The nanobody covered a surface of 50S ribosomal protein L7ae from Tumebacillus where a strand edge and the loop leading into it lay beside a helix and a glycine-rich tail. The middle of this patch was largely hydrophobic, with charged residues around its rim. All structures and binding changes were computed predictions, never confirmed by measurement.

Target: MNDGRIYNLLGLAMRAGALTAGNDACMSSVRSGKAALAVIASDTGGNAKKKYADKCKHYGVPLVELGTKDSLGHAVGKAQNAILVLTDRGFAHRILQLTGENIGGEAH

Starting nanobody: EVQLQASGGGLVQAGGSLRLSCAASGSIDSIFYMAWYRQSPGKERELVAKSVGRFVDYADSVKGRFTISNDAAKNTVDLQMNSLKPEDTAVYYCNALESGGGYLNSKSRDVWGQGTQVTVSS

Modelled complex:
């Protein structure tokens, strides 16, 4: 289920220069401490997901699984895109809040 | 599986302070974030503070008075509660979001500790 507010924020972040796309640039941003939030497409391969999960945990970067390569690509003006990094803490914080609104806080 | 143990509650006079602590054990690498919630009688459980990576969120009613902090080496998250008011009286619950694979998605689920009572007398 797509949350249009999240996709709009991704597009705004891209236009504001607050978003990095592409495997090498995103991994560099995570390792350097510039990454505030990483977003990975749901249809990304399991090995790539594990790689980013391990690196994001090591460097203290929250990682969210969201959308597809097609939908993330569309949000940032590309045909496809598997991985995004938000480098602005304001955009990152708001997107993280939206992704978690329906998760957490319920008893099980 | 993740297990949470909360401690530090008690009775305190208005204006006083308490520090709550929550220790996580088990599959702690699967924890995405940790948080504190509270519930007063007859009310729904509400978020007090949440720590996600470098981001911290507080309920408006506790901003400036409560501080959440974590110690990755001890797998604990603490809530320092200063300038306590009678309205802060509640059962406080430690919460973790467990996420296999290490990323937030629709399969992530809450884990709850047992509550600890905080009573603030006027």
């Amino acid at each position: 289920m797509n949350d249009g507010r999240i996709y709009n924020l991704l597009g705004l972040a891209m236009r504001a220069g607050a978003l990095t796309a592409g495997n090498d640039a995103c991994m560099s941003s995570v390792r350097s401490g510039k990454a505030a939030l990483a977003v990975i497409a749901s249809d990304t391969g399991g090995n790539a997901k594990k790689k980013y999960a391990d690196k994001c945990k090591h460097y203290g970067v929250p990682l969210v699984e969201l959308g597809t390569k097609d939908s993330l690509g569309h949000a940032v003006g590309k045909a496809q895109n598997a991985i995004l990094v938000l480098t602005d803490r304001g955009f990152a914080h708001r997107i993280l809040q939206l992704t978690g609104e329906n998760i957490g806080g319920e008893a099980h | 599986e993740v297990q949470l143990q909360a401690s530090g509650g008690g009775l305190v006079q208005a204006g006083g302070s308490l520090r709550l602590s929550c220790a996580a054990s088990g599959s702690i690498d699967s924890i995405f974030y940790m948080a504190w919630y509270r519930q007063s009688p007859g009310k729904e459980r509400e978020l007090v503070a949440k720590s996600v990576g470098r981001f911290v969120d507080y309920a408006d009613s506790v901003k400036g008075r409560f501080t959440i902090s974590n110690d990755a080496a001890k797998n604990t998250v603490d809530l320092q509660m200063n300038s306590l008011k009678p309205e802060d009286t509640a059962v406080y619950y430690c919460n973790a979001l467990e996420s296999g694979g290490g990323y937030l998605n629709s399969k992530s689920r809450d884990v709850w500790g047992q509550g600890t009572q905080v009573t603030v007398s006027s």

Numbering ran sequentially along each chain, without an antibody scheme. At the start, the binder's Phe32 in CDR1 and Val52 in CDR2 rested on target Pro62 and Leu96. CDR2 also met the helix, while CDR3 followed the strand and reached the tail.

The first mutant combined L97M and Y103D in CDR3. Leu97 had grazed target Ile103 and Gly104, and Tyr103 had lain against target Lys49, Leu63 and Glu65. The pair was predicted to destabilize the complex greatly, and the starting design remained the incumbent. No reliable pose emerged. Replacing a ring with a carboxylate near Glu65 could have cost packing and added repulsion, but the two mutations were not separated.

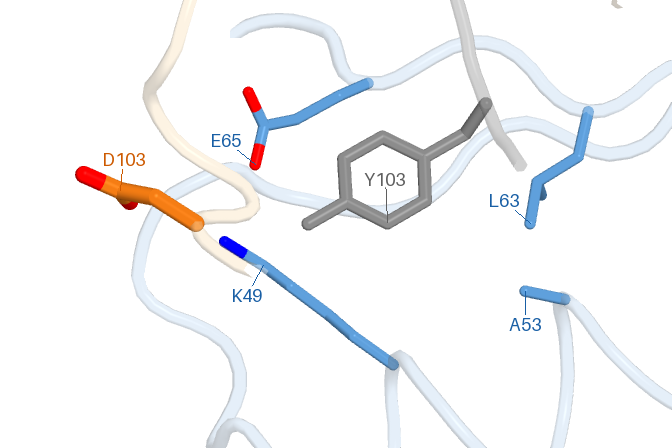
Y103D, overlaid on the earlier pose near target Lys49, Leu63 and Glu65, with the old side chain gray, the new one orange and target residues blue. In every panel, a dashed line is a polar contact in that particular model; the text counts only contacts that most of the models share.

F55Q came with L97Q. In CDR2, Phe55 had nestled among target Ala36, Arg89, Ala92, His93 and Leu96, while Leu97 only skimmed the tail. This mutant came out far behind in the prediction. Both glutamines made only faint contact, and binder Phe32 lost Leu96, although binder Arg54 gained a backbone hydrogen bond to target Gly60. A flexible amide probably covered the helix less well than the ring, though L97Q may have contributed.

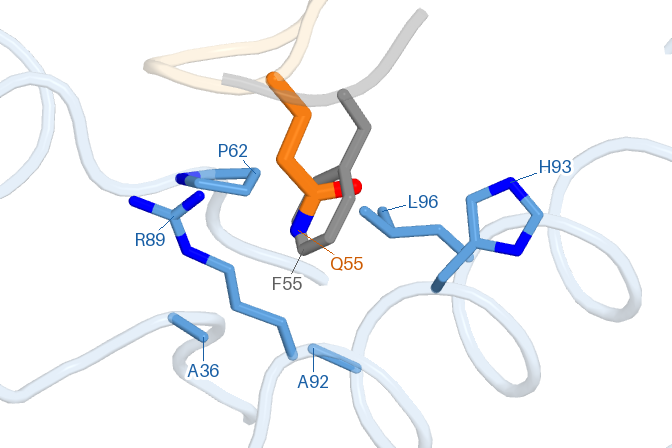
F55Q among target Ala36, Arg89, Ala92, His93 and Leu96.

D110N changed a CDR3 aspartate that had touched target Gly104 and Gly105 and hydrogen-bonded to the backbone of Gly105 and Glu106. The result was a predicted gain, and the mutant became the incumbent. Asn110 held no persistent contact in this model, so contacts did not explain the gain. Removing a negative charge near Glu106 may have helped.

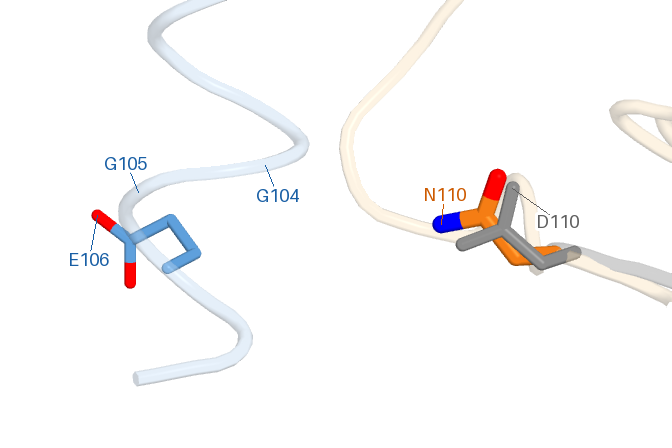
D110N beside target Gly104, Gly105 and Glu106.

I28V shortened a CDR1 residue that had no lasting contact with the target. Predicted binding was essentially unchanged, and Ile28 was kept. Valine also stayed clear of the target, so the missing carbon presumably mattered little.

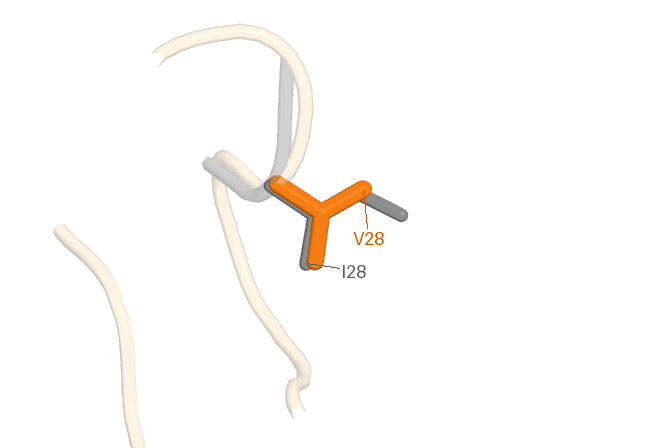
I28V, with no target residue near enough to draw.

D29P and S106A were tried together. Asp29 in CDR1 had formed a salt bridge with target Lys57, and Ser106 in CDR3 had brushed target Ile103. A predicted loss followed, and both were dropped. Pro29 reached Lys57 only through a backbone hydrogen bond, and Ala106 made no lasting contact. Losing the charge pair was a plausible cause, though neither mutation was isolated.

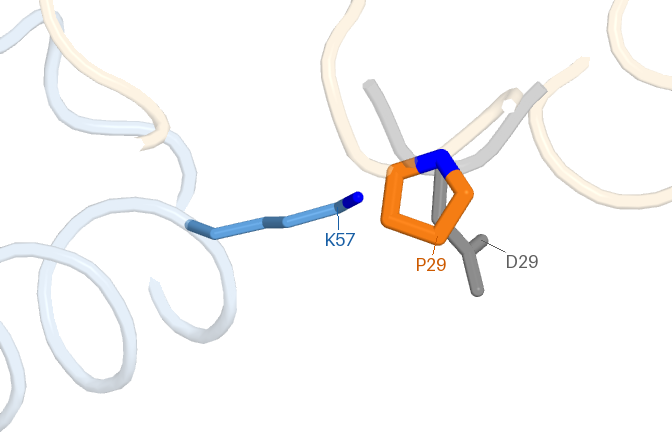
D29P beside target Lys57.

R54T replaced a CDR2 arginine whose backbone had hydrogen-bonded to target Arg89, with the two positive charges close together. The mutant came out level in the prediction and was not adopted. Thr54 kept the backbone bond and added another hydrogen bond to Arg89. The like charges had perhaps cost little, as can happen where water screens them.

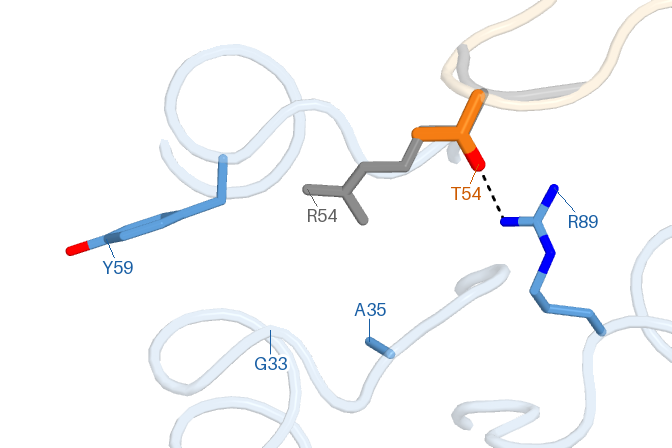
R54T with target Gly33, Ala35, Tyr59 and Arg89.

L104Q altered the CDR3 residue that had paired its backbone with target Leu63 and Glu65 and set its side chain against Val64, Thr99 and Ile103. It was predicted to destabilize the complex severely and was discarded. The mutant could not be placed with confidence. Glutamine can make the same backbone bonds, so the leucine's hydrophobic side chain probably anchored this strand pairing.

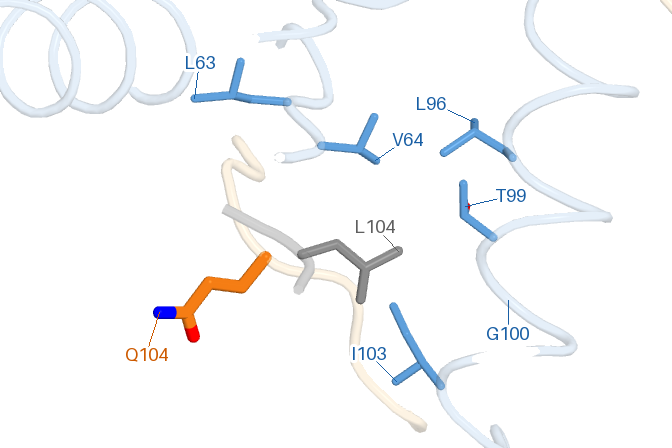
L104Q among target Leu63, Val64, Thr99 and Ile103.

Y103H put a different ring where the binder's tyrosine had met target Lys49, Leu63 and Glu65. It came out behind in the prediction, so tyrosine stayed. His103 retained Leu63 and hydrogen-bonded to Glu65 but no longer lay against Lys49. Binder Asn105 lost its own bond to Glu65, and binder Phe32 slipped off Leu63. The smaller, more polar ring seemed a poorer cover for the strand.

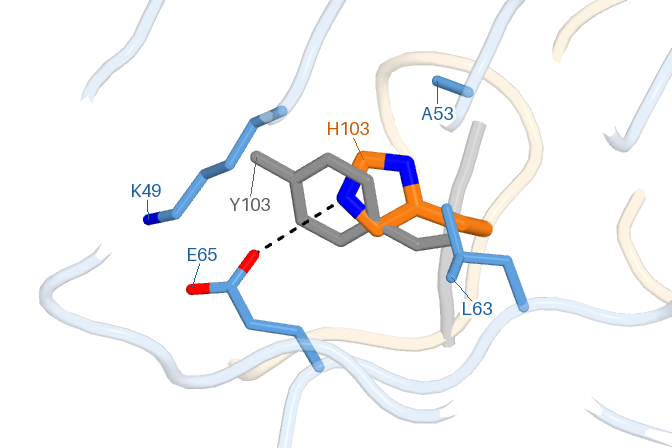
Y103H with target Lys49, Ala53, Leu63 and Glu65.

Two CDR2 mutations, G53L and D57S, came next. Gly53 had scarcely reached target Gly60 and Pro62, whereas Asp57 had hydrogen-bonded to target His93 and Gln97. The predicted loss was large, and the incumbent stood. Leu53 covered target Gly60, Val61 and Pro62, but Ser57 lost hold of the helix and binder Phe55 left target Leu96. The damage along the helix probably outweighed any benefit at the loop.

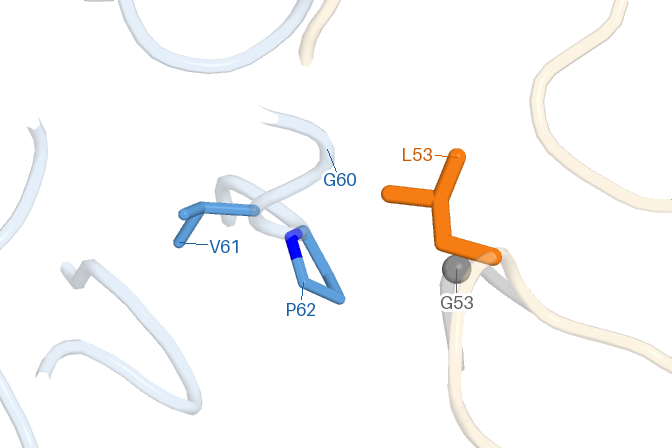
G53L beside target Gly60, Val61 and Pro62.

G53F changed only that glycine, with its faint contact at target Gly60 and Pro62. It was predicted to stabilize the complex and joined D110N in the incumbent. Phe53 spread over Gly60, Val61 and Pro62, while binder Val52 gave up Pro62. A side chain here may have filled a gap or restrained CDR2. Since leucine had reached the same residues, suspicion for the preceding loss fell more on D57S.

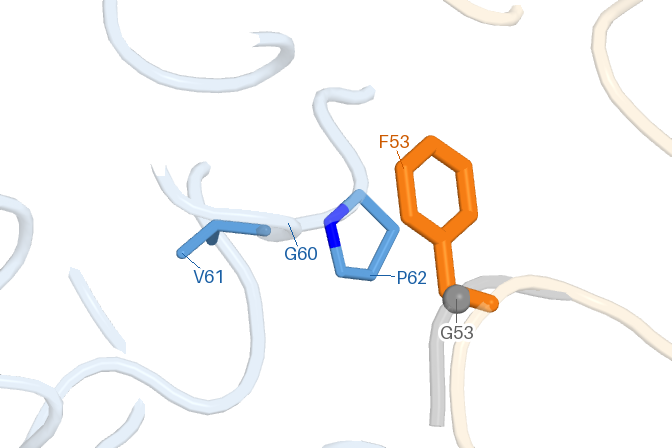
G53F beside target Gly60, Val61 and Pro62.

R54E reversed the charge of the binder arginine lying near target Arg89. The prediction showed no appreciable change, and the incumbent was retained. Glu54 formed a salt bridge with Arg89, while neighbouring Phe55 lost target Ala92. The bridge may only have repaid that lost packing and the cost of taking water away from both charges.

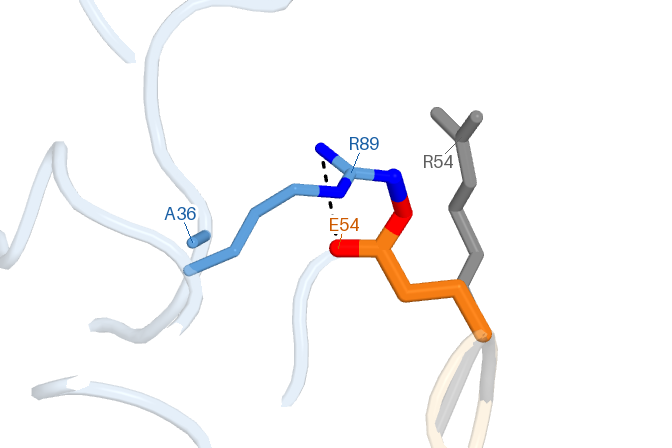
R54E with target Ala36 and Arg89.

V56T introduced a hydroxyl at a CDR2 position that had just reached target His93. The mutant tied with the incumbent in the prediction and was set aside. Thr56 touched His93 equally lightly, suggesting that a similarly shaped side chain served as well at this margin.

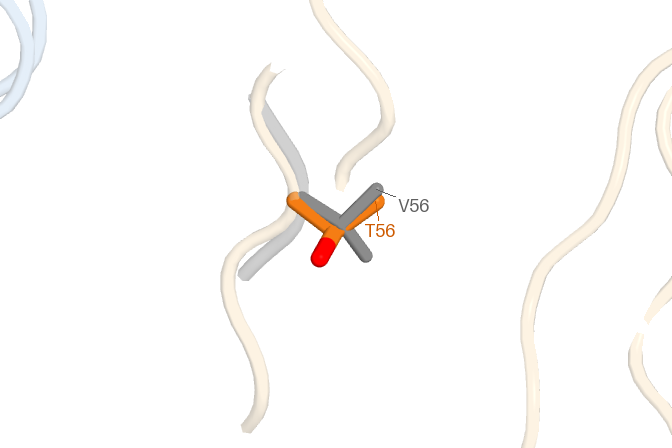
V56T, with no target residue within drawing distance.

F55Y was paired with Y103G. The binder's Phe55 had sat against target Arg89, Ala92, His93 and Leu96, and its Tyr103 against target Lys49, Leu63 and Glu65. The mutant fell far behind in the prediction and was dropped. It had no dependable pose. Glycine removed a whole ring and probably loosened CDR3, but the effect of the extra hydroxyl at position 55 remained unknown.

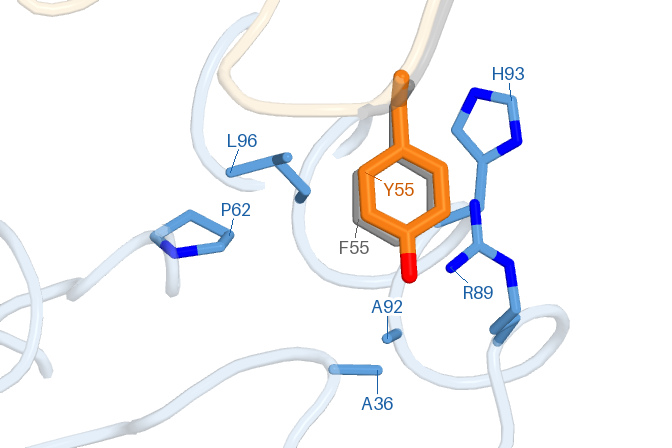
F55Y, overlaid on the earlier pose near target Arg89, Ala92, His93 and Leu96.

L97I moved the branch point of a CDR3 side chain at the fringe of target Ile103. Predicted binding held steady, and leucine was kept. Ile97 made the same glancing contact, so the exact shape appeared unimportant between these two hydrophobic residues.

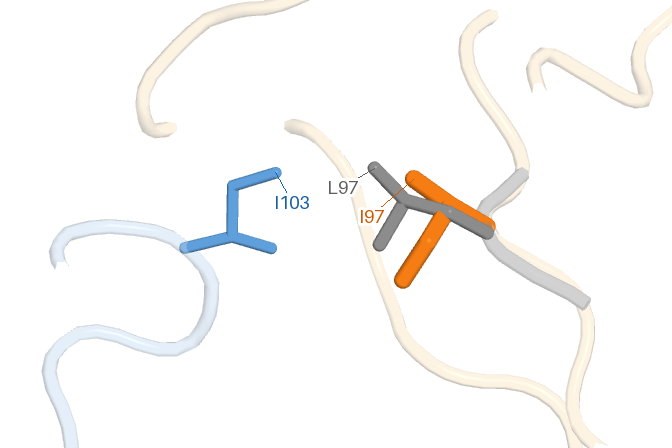
L97I beside target Ile103.

R54E returned, now with G100P. Binder Arg54 still lay near target Arg89, and Gly100 in CDR3 had no lasting target contact. The pair came out ahead in the prediction, and both entered the incumbent. Glu54 leaned on Arg89 and formed the salt bridge, while Pro100 stayed off the target. Binder Leu97 settled onto target Ile103, and binder Tyr103 shifted from target Lys49 to Ala53. The binder's Phe55 lost target Ala92, and its Asn105 lost the hydrogen bond to target Glu65. Because R54E alone had been neutral on the same incumbent, the proline appeared necessary, perhaps stiffening CDR3 in a useful shape. Whether it also needed Glu54 was untested.

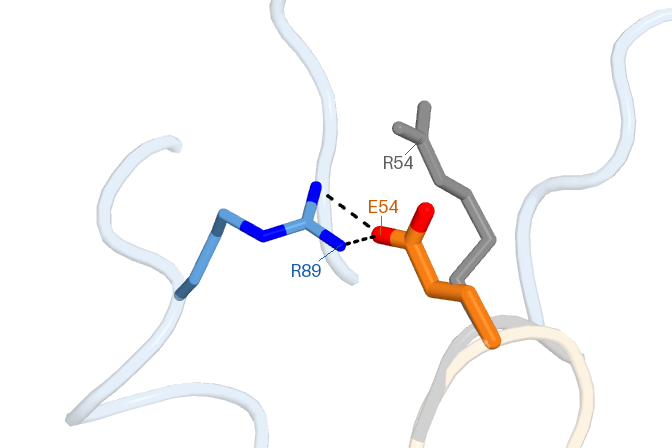
R54E beside target Arg89.

Y33I replaced a CDR1 tyrosine that had only brushed target Ile103. It brought a large predicted loss and was rejected. Ile33 made no persistent contact, while binder Tyr103 returned from target Ala53 to Lys49 and binder Asn105 regained its bond to target Glu65. These small shifts hardly explained the size of the loss. The tyrosine may have supported the binder's own loops.

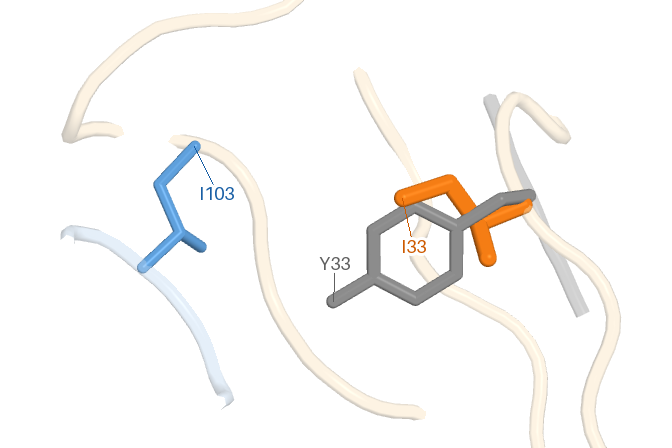
Y33I near target Ile103.

F53S removed the CDR2 ring that had covered target Gly60, Val61 and Pro62. The predicted effect was neutral, and Phe53 stayed. Ser53 still touched Pro62 and hydrogen-bonded to the Gly60 backbone. The binder's Ile31 gained a backbone bond to target Lys57, and its Phe32 reached target Val64. Polar bonding apparently could stand in for packing here, so the earlier gain over glycine need not have depended on bulk.

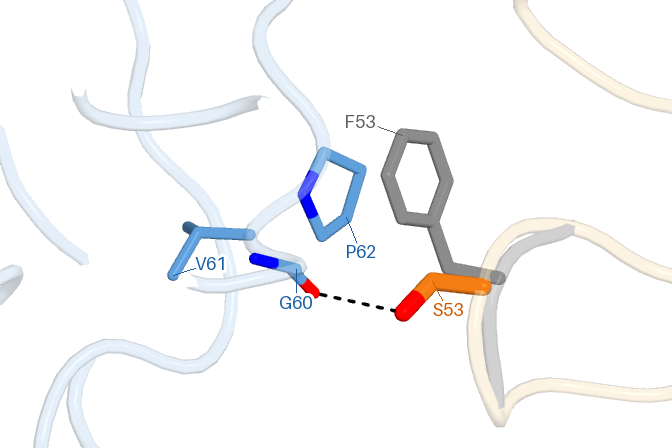
F53S beside target Gly60, Val61 and Pro62.

F53M and Y103I changed two binder rings, the first lying on target Gly60 through Pro62 and the second on target Ala53, Leu63 and Glu65. Together they were predicted to destabilize the complex strongly, and neither was kept. Met53 preserved the loop contacts, and the binder's new Ile103 even added target Lys49 and Val64, so the contacts gave no explanation. With position 53 tolerant of serine and position 103 sensitive to histidine, losing the flat tyrosine was the likelier, though unproven, cause.

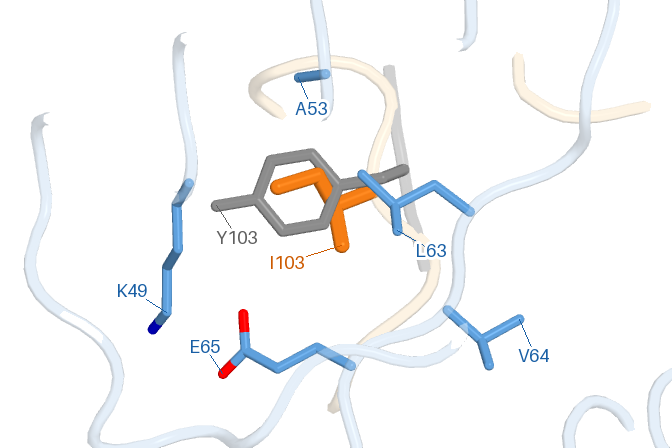
Y103I among target Lys49, Ala53, Leu63, Val64 and Glu65.

D29K was combined with R109P. Binder Asp29 had been salt-bridged to target Lys57, while Arg109 in CDR3 had no regular partner on the target. The prediction put this mutant far behind, leaving the incumbent in place. Neither new residue held a contact, and the interface rearranged: binder Phe32 lost target Pro62, and binder Phe53 traded target Gly60 and Val61 for Leu96. Repulsion between the lysines could have been responsible, as could a proline distorting CDR3.

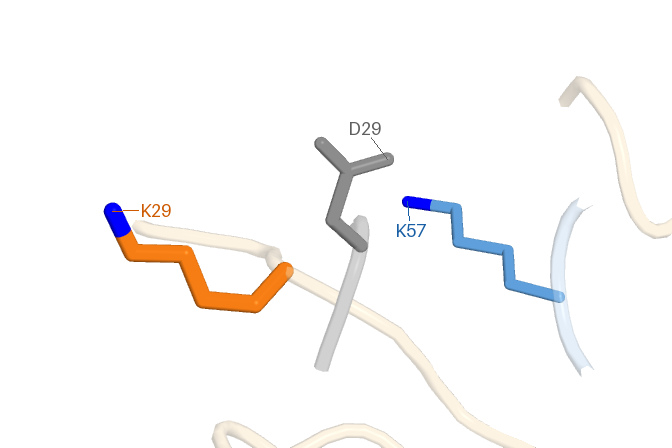
D29K near target Lys57.

The best design overall carried G53F, R54E, G100P and D110N. It came out far ahead of the start in the prediction, with a confidently modelled interface in which Asn110 now touched target Gly105 and hydrogen-bonded to the backbone of target Ile103.

Final nanobody: EVQLQASGGGLVQAGGSLRLSCAASGSIDSIFYMAWYRQSPGKERELVAKSVFEFVDYADSVKGRFTISNDAAKNTVDLQMNSLKPEDTAVYYCNALESPGGYLNSKSRNVWGQGTQVTVSS

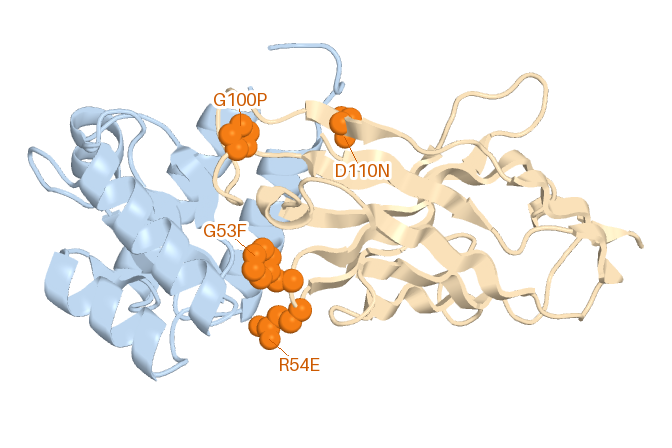
The whole final complex, with the target pale blue, the binder pale orange and side chains that differ from the start as orange spheres.

Along the target's strand, the predictions favored a leucine at binder position 104, with its backbone paired to target Leu63 and Glu65 and its side chain against target Val64 and Ile103, and a tyrosine beside it at 103. On the helix, the favored designs kept Phe55 against target His93 and Leu96 and Asp57 bonded to target His93 and Gln97. They also kept Asp29 opposite target Lys57, although the evidence for these three residues came from double mutants. Binder Phe32 lay across the hydrophobic centre and was never varied, while Tyr33 mattered despite its slight contact.

Around that core, the predictions favored a side chain at binder position 53, where phenylalanine and serine served about equally, asparagine over aspartate at 110, and Pro100 together with Glu54. Conservative mutations at 28, 56 and 97 made little difference. They disfavored a polar replacement for Leu104 and the replacements tried for either tyrosine, as well as mutants that gave up Phe55, Asp57 or Asp29. An added contact or salt bridge did not by itself ensure a predicted gain.